# Nanobody mutations at the surface of a cupin domain-containing protein

The target is a cupin domain-containing protein from the Terrabacteria group: MKIDFDAIPEERLEHFKDGEGCLVAKRYIDDSVTILNGYLEKGSSIGMHGHIGSTETVYVFKGVGKMICDGVEEPMTAGSVSYCPEGHTHSLVNTGDEPLYFMGVVPKVNGN

The starting binder is a nanobody (VHH): EVQLVESGGGLVQAGGSLRLSCVASGITLSKYGLAWYRQPPGNERDWVATIFDGGTEYADSVKGRFTVSRDNAKNTLYLQMNSLEPEDTATYYCWDYYHRIWGQGTLVTVSS

The two are predicted to dock like this:
Amino acid sequence: MKIDFDAIPEERLEHFKDGEGCLVAKRYIDDSVTILNGYLEKGSSIGMHGHIGSTETVYVFKGVGKMICDGVEEPMTAGSVSYCPEGHTHSLVNTGDEPLYFMGVVPKVNGN
Amino acid sequence: EVQLVESGGGLVQAGGSLRLSCVASGITLSKYGLAWYRQPPGNERDWVATIFDGGTEYADSVKGRFTVSRDNAKNTLYLQMNSLEPEDTATYYCWDYYHRIWGQGTLVTVSS
Repeated sequence: MKIDFDAIPEERLEHFKDGEGCLVAKRYIDDSVTILNGYLEKGSSIGMHGHIGSTETVYVFKGVGKMICDGVEEPMTAGSVSYCPEGHTHSLVNTGDEPLYFMGVVPKVNGN
Repeated sequence: EVQLVESGGGLVQAGGSLRLSCVASGITLSKYGLAWYRQPPGNERDWVATIFDGGTEYADSVKGRFTVSRDNAKNTLYLQMNSLEPEDTATYYCWDYYHRIWGQGTLVTVSS
């Protein structure tokens, strides 16, 4: 199934997960998965948070940032992929002067 | 046929309260992601609040004043709006993240 993000309304998620600034996003949400396409404005972050009952994969396709994974910083640039397993924490931070564009995929994990 | 129909809009004095409803037909609203958006006169449609299986989220401009909820038995999404301000004047729409459809809108006018 193709998801047409051009037909999905934009959300401005300020201080998302107690982060800084604004996440601008479009989301597909069903009972199994959230798929997010969006960007962090300059000076913005998704605050540190954990995944219980889910995982997250983040693909950065433009901009410069970092992922803080269980307190360990890892650079994120175009083509970078970060995976947060269930029970772990992460935070995505825009460290560049331009928007940090990414896709996030958050599947639910049940009874594993 | 899937339809969303908003109601409960009207004229209210600043500091007042309104409760908006969005009734769905042709679908069950039990676990899908749902949102409220608003379009102020002469402006773009802005995100207000989201409810999904993972909880609730609010735009900073309405946090602490607005509460999104749903009643699965009535197949209805609600927006409780308290401490209304003139800046809350808009047409309010509901959005279904799964079916990717809009309601028709309900007008809220907040007078000083």

The site centres on two strand segments of the target, E11 to E14 and R27 to I29, with adjoining loops and K108. Binder framework residues Y37, W47 and W102 cover target P9 to L13. CDR2 reaches target R27, I29 and K108, while CDR3 extends from target I8 to D30.

Target residues are always labelled as such, and all others belong to the binder. Numbering is sequential along each chain and follows no antibody scheme. All structures and binding effects are computed, not measured, and may be mistaken.

## CDR3 and CDR2 around target P9, E11 and R27

The H99N mutant has weaker predicted binding than the starting design. Neither histidine nor asparagine at this CDR3 position touches the target consistently, so the contacts leave the loss unexplained.

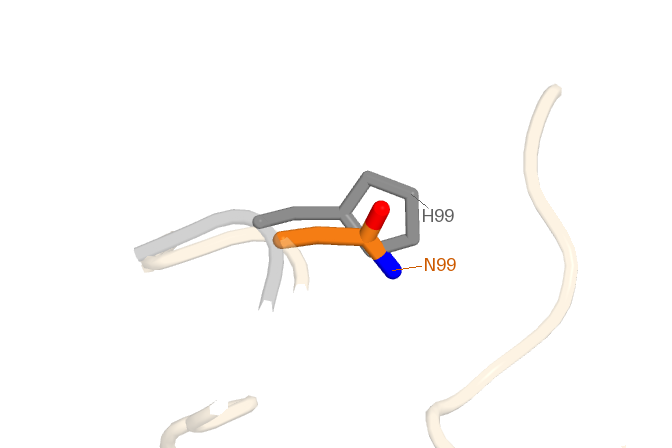
H99N, with the old side chain gray and the new one orange; target residues, blue in other close-ups, are too distant to be drawn. In every panel, a dashed line is a polar contact in that particular model; some don't hold up in repeat predictions, and the text doesn't count them.

With W95Y in CDR3, predicted affinity is much lower. W95 rests against target P9, whereas the mutant cannot be placed reliably on the target. Proline rings stack well on aromatic faces, and the broad indole probably offers more of that surface than tyrosine.

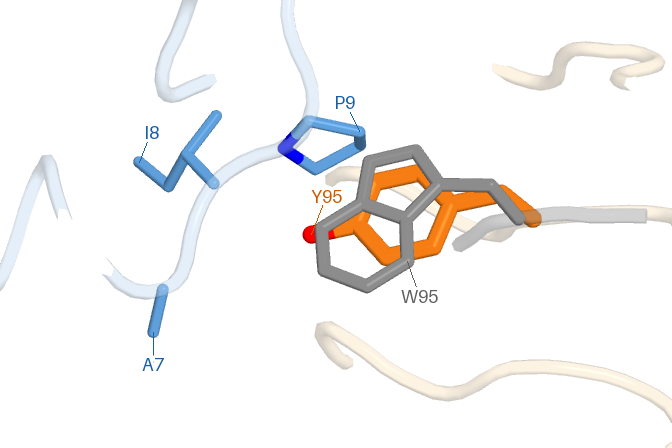
W95Y beside target A7, I8 and P9.

Combining E57D in CDR2 with W95Y reduces predicted binding. The shorter D57 retains the salt bridge to target R27 and contacts target L13 instead of F16, while Y95 here meets target P9. Why the pair loses less than W95Y alone is unclear.

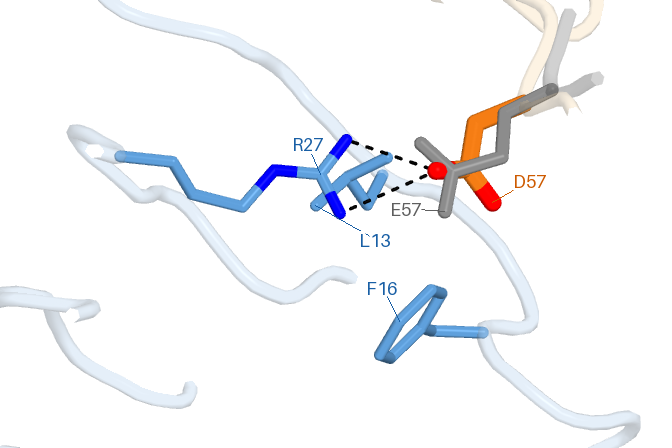
E57D with target L13, F16 and R27.

The modelled interface deteriorates sharply with Y97W. In CDR3, Y97 lies against target E11, R27 and I29 and hydrogen-bonds to that glutamate. The mutant has no dependable binding arrangement, perhaps because the bulkier ring fits poorly between the two target strands.

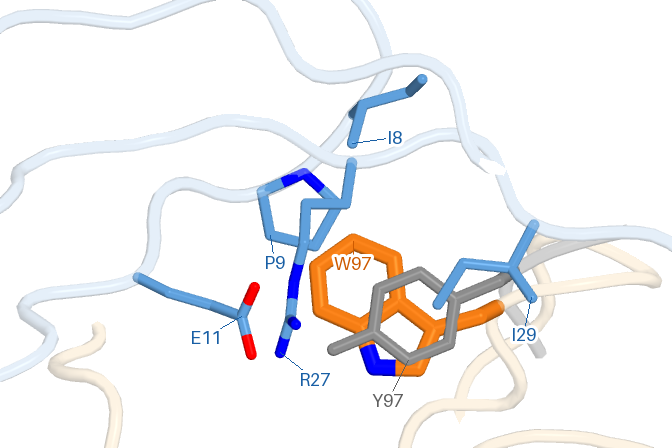
Y97W among target I8, P9, E11, R27 and I29.

Y97F lowers predicted affinity. Phenylalanine still touches target E11 and I29, but loses the hydrogen bond and the contact with target R27. The D53 salt bridge to target K108 and the D60 hydrogen bond to target H15 also disappear. On an aromatic ring in these charged surroundings, the hydroxyl seems useful.

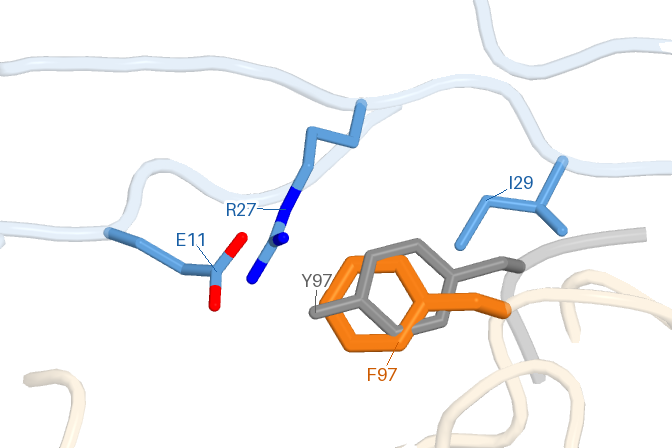
Y97F with target E11, R27 and I29.

Together, E57Q and W95I make predicted binding much weaker. Glutamine removes the charge that pairs with target R27, and isoleucine removes the aromatic face over target P9. No reliable complex emerges, and either mutation could be responsible.

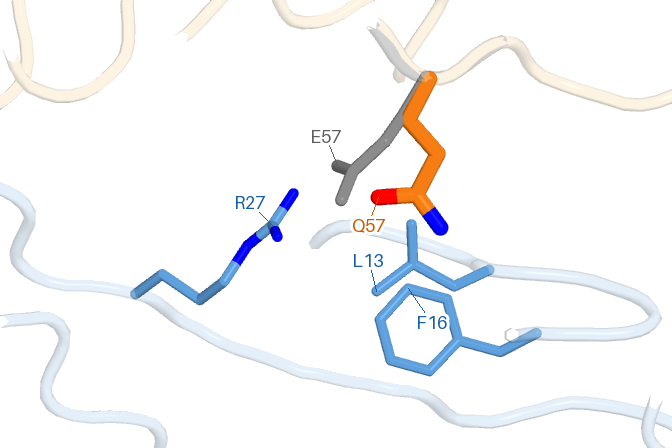
E57Q, laid onto the earlier design's pose, near target L13, F16 and R27.

H99R leaves predicted binding essentially unchanged, and H99 is retained. Like histidine, arginine finds no lasting partner on the target, so its positive charge apparently adds little.

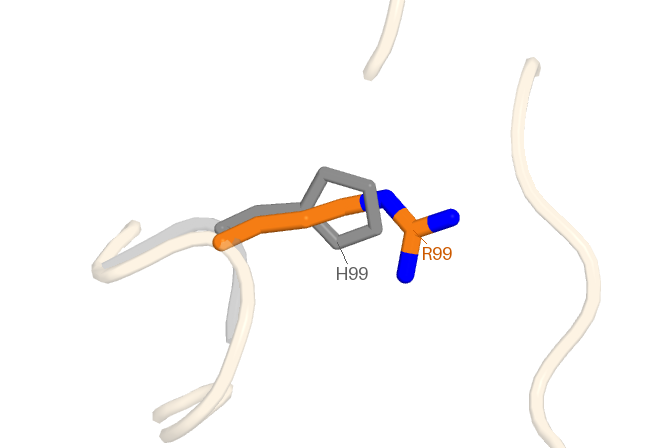
H99R, with no target residue near enough to be drawn.

For E57Y, predicted affinity is far lower, so the starting design remains the best design so far. Tyrosine cannot replace the salt bridge to target R27, and the mutant's placement is uncertain. That pairing appears to outweigh any repulsion between E57 and nearby target E11.

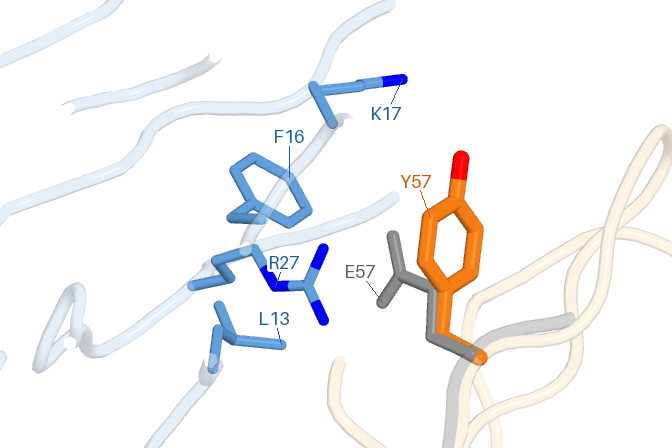
E57Y, laid onto the earlier design's pose, near target L13, F16, K17 and R27.

## Contacts with target I8 and the R27 to D31 segment

The double mutant H99N, R100L has stronger predicted binding and becomes the best design so far. Position 99 still makes no steady contact, while L100 takes over the arginine's contact with target I8. Y97 gains a backbone hydrogen bond with target I29, Y37 loses its bond to the target E10 backbone, and E57 no longer sits close to target E11. Since H99N alone is unfavorable, R100L probably supplies the gain by matching one aliphatic side chain with another.

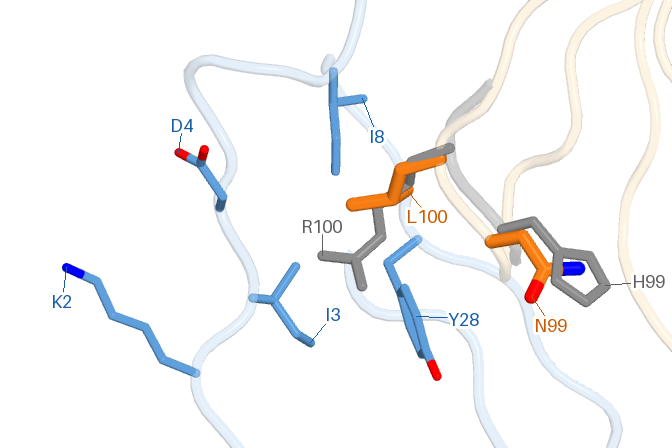
R100L and H99N, with target I3, D4, I8 and Y28.

On this background, E57L greatly reduces predicted binding. The salt bridge to target R27 can no longer form, and the complex has no well-defined arrangement. A hydrophobic side chain again seems a poor substitute for the carboxylate.

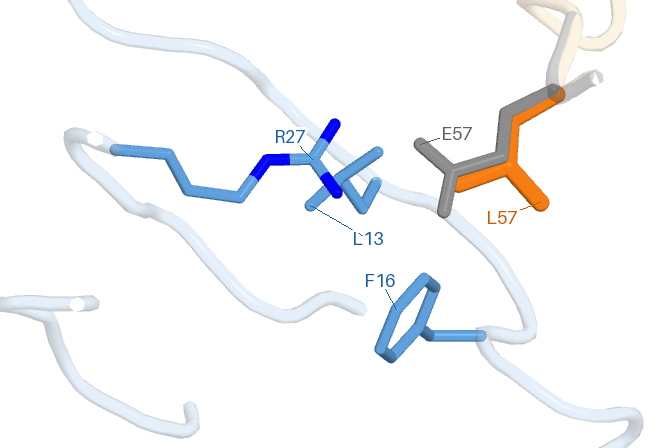
E57L, laid onto the earlier design's pose, near target L13, F16 and R27.

Predicted affinity is higher with Y98R in CDR3, which is carried forward. Both side chains lie against target Y28 and D30. A positive charge may suit the acidic loop containing target D30 and D31, although no salt bridge appears and the contacts alone do not explain the gain.

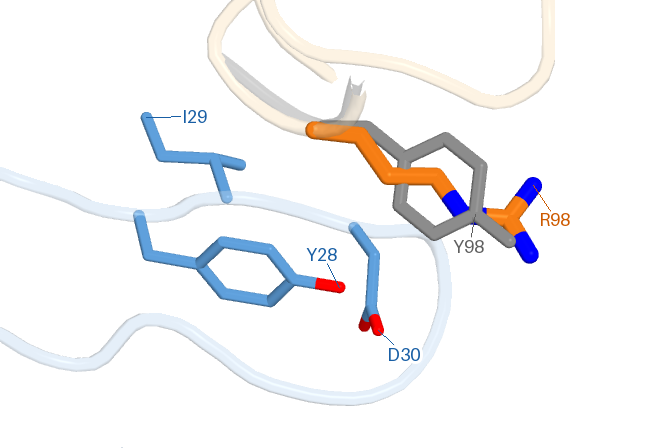
Y98R beside target Y28, I29 and D30.

Pairing D53G in CDR2 with Y97N makes predicted binding much weaker. Glycine gives up the salt bridge and packing with target K108. N97 hydrogen-bonds to the target R27 backbone but loses the tyrosine's packing and its bonds to target E11 and I29. New hydrogen bonds from Y37 and T50 do not compensate, and the two mutations' effects cannot be separated.

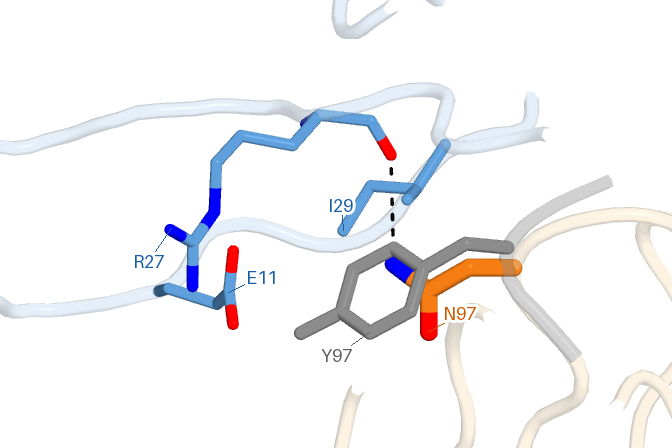
Y97N with target E11, R27 and I29.

The modelled interface improves with F52Y, and this CDR2 mutation is kept. The ring stays against target I29, while R98 loses contact with target Y28. The added hydroxyl has no evident partner, so the source of the gain is unclear.

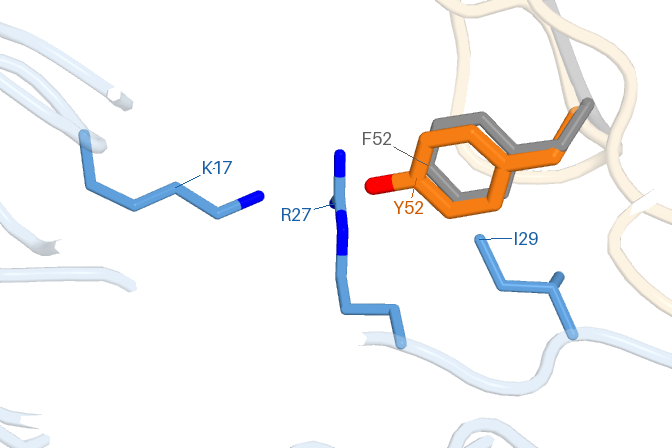
F52Y near target K17, R27 and I29.

Y32G in CDR1, together with Y97K, strengthens predicted binding, and both enter the best design so far. Y32 had been lying against target D30 and D31, whereas glycine only grazes target I29 and D30. K97 forms a salt bridge with target E11 and keeps both packing and backbone pairing with target I29, despite approaching the like-charged target R27.

Nearby, K31 now pairs backbone to backbone with target D31, replacing earlier bonds from positions 30 to 32. Y37 gains a hydrogen bond to the target P9 backbone, and T50 one to target E11. The gain could reflect the new charge pair, a more flexible CDR1, or both.

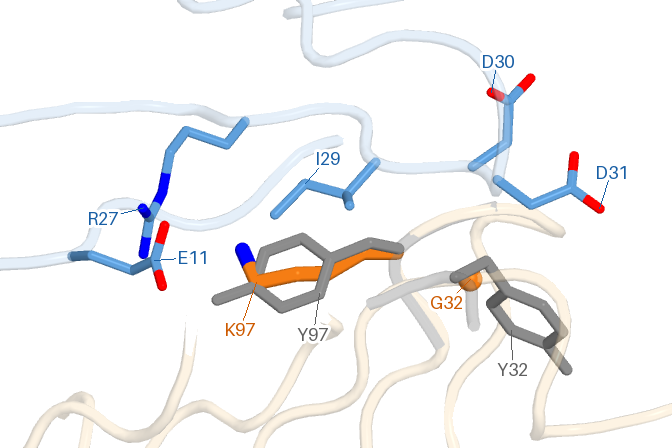
Y97K and Y32G, with target E11, R27, I29, D30 and D31.

## The strand face and its borders

With E57D alone, predicted affinity is about the same, and E57 stays. Aspartate preserves the salt bridge to target R27 and the contact with target L13, while sitting farther from target E11. Charge appears to matter more here than length.

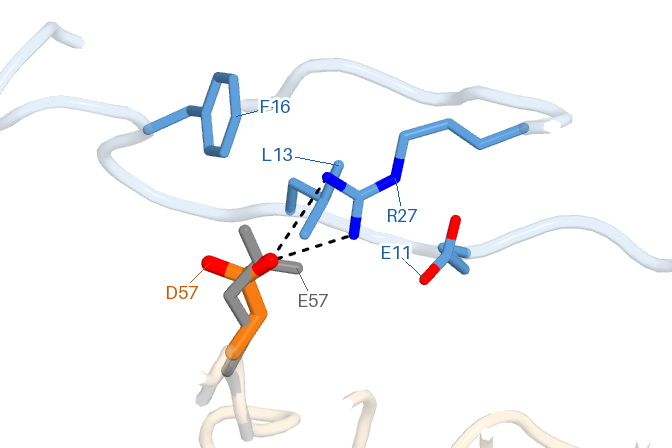
E57D among target E11, L13, F16 and R27.

K97L leaves predicted binding roughly unchanged and is not adopted. Leucine loses the salt bridge to target E11, but replaces the like-charge encounter with target R27 by packing, and preserves both interactions with target I29. These effects may offset each other, suggesting that this salt bridge is dispensable.

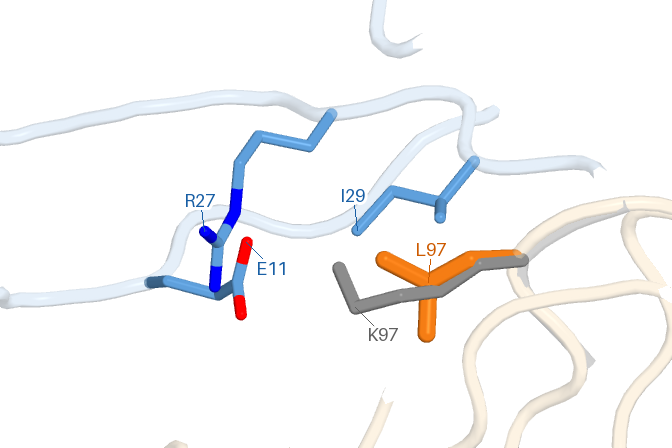
K97L with target E11, R27 and I29.

Predicted affinity holds steady with L100M, so leucine remains. Methionine keeps the contact with target I8 and also reaches target D4, without apparent benefit. Either hydrophobic side chain seems adequate.

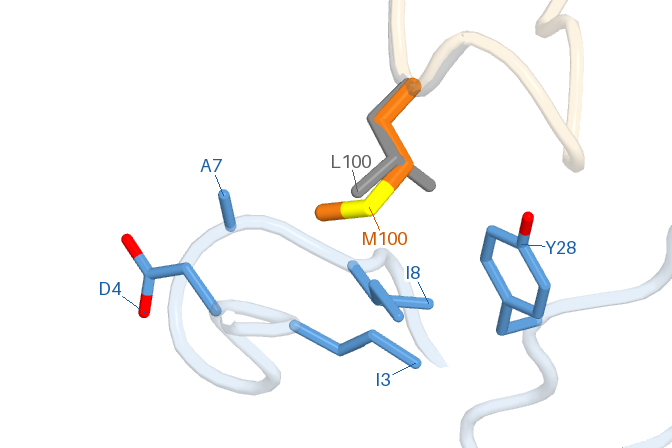
L100M near target I3, D4, A7, I8 and Y28.

With Y52N and E57M together, the modelled interface deteriorates severely. The mutations remove the ring against target I29 and the charge facing target R27, and the binder can no longer be positioned with confidence. This agrees with the other uncharged replacements of E57, although Y52N may also contribute.

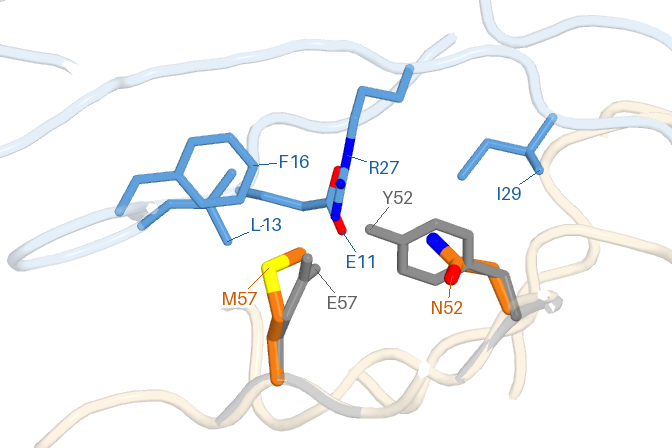
E57M and Y52N, laid onto the earlier design's pose, near target E11, L13, F16, R27 and I29.

G33Y in CDR1 gives far weaker predicted binding. Glycine's backbone hydrogen bond with target I29 gives way to side-chain packing. K31 loses its pairing with target D31, Y52 its contact with target I29, and D53 its salt bridge to target K108, though R98 gains one to target D31. The large ring probably prevents the backbones from approaching closely.

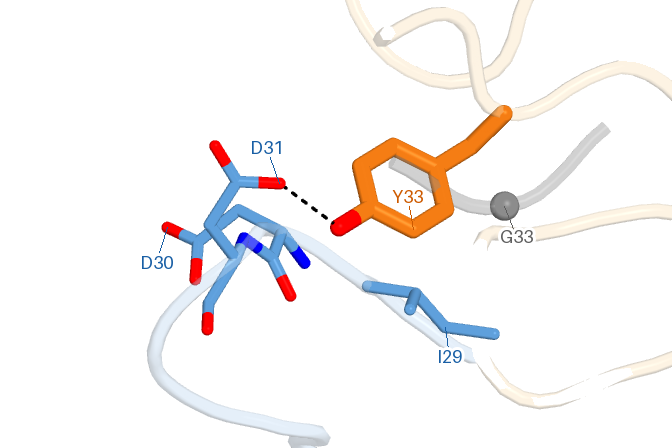
G33Y beside target I29, D30 and D31.

## The interface as a whole

The best design overall carries Y32G, F52Y, Y97K, Y98R, H99N and R100L. Its predicted binding is much stronger than that of the starting design, and its interface is modelled with confidence.

Its sequence is: EVQLVESGGGLVQAGGSLRLSCVASGITLSKGGLAWYRQPPGNERDWVATIYDGGTEYADSVKGRFTVSRDNAKNTLYLQMNSLEPEDTATYYCWDKRNLIWGQGTLVTVSS

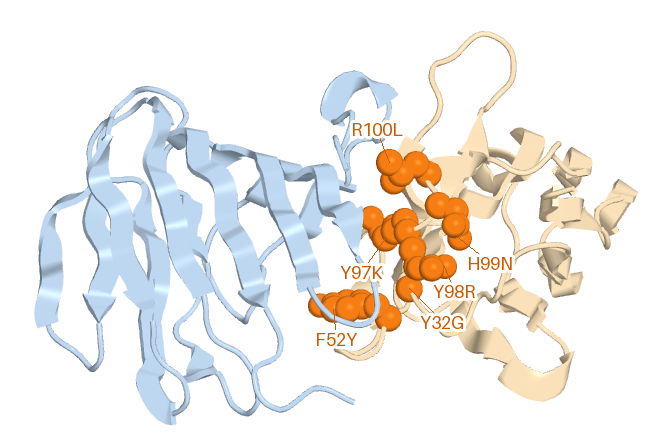
The final complex, with the target pale blue, the binder pale orange and side chains that differ from the start as orange spheres.

The predictions favor a binder that pairs its backbone with target I29 and D31 through positions 31, 33 and 97, with glycine at 33. The clearest side-chain preference is an acid at 57, either glutamate or aspartate, opposite target R27. Around target I8 and P9, they favor tryptophan at 95 and leucine or methionine at 100. Tyrosine is preferred at 52 and arginine at 98, while lysine and leucine serve similarly at 97 alongside G32. Y37, W47, W102 and the D53 salt bridge to target K108 also support the modelled interface, though none is tested alone.

The predictions disfavor an uncharged residue at 57, a bulky ring at 33, a smaller side chain at 95, and tryptophan or phenylalanine at 97.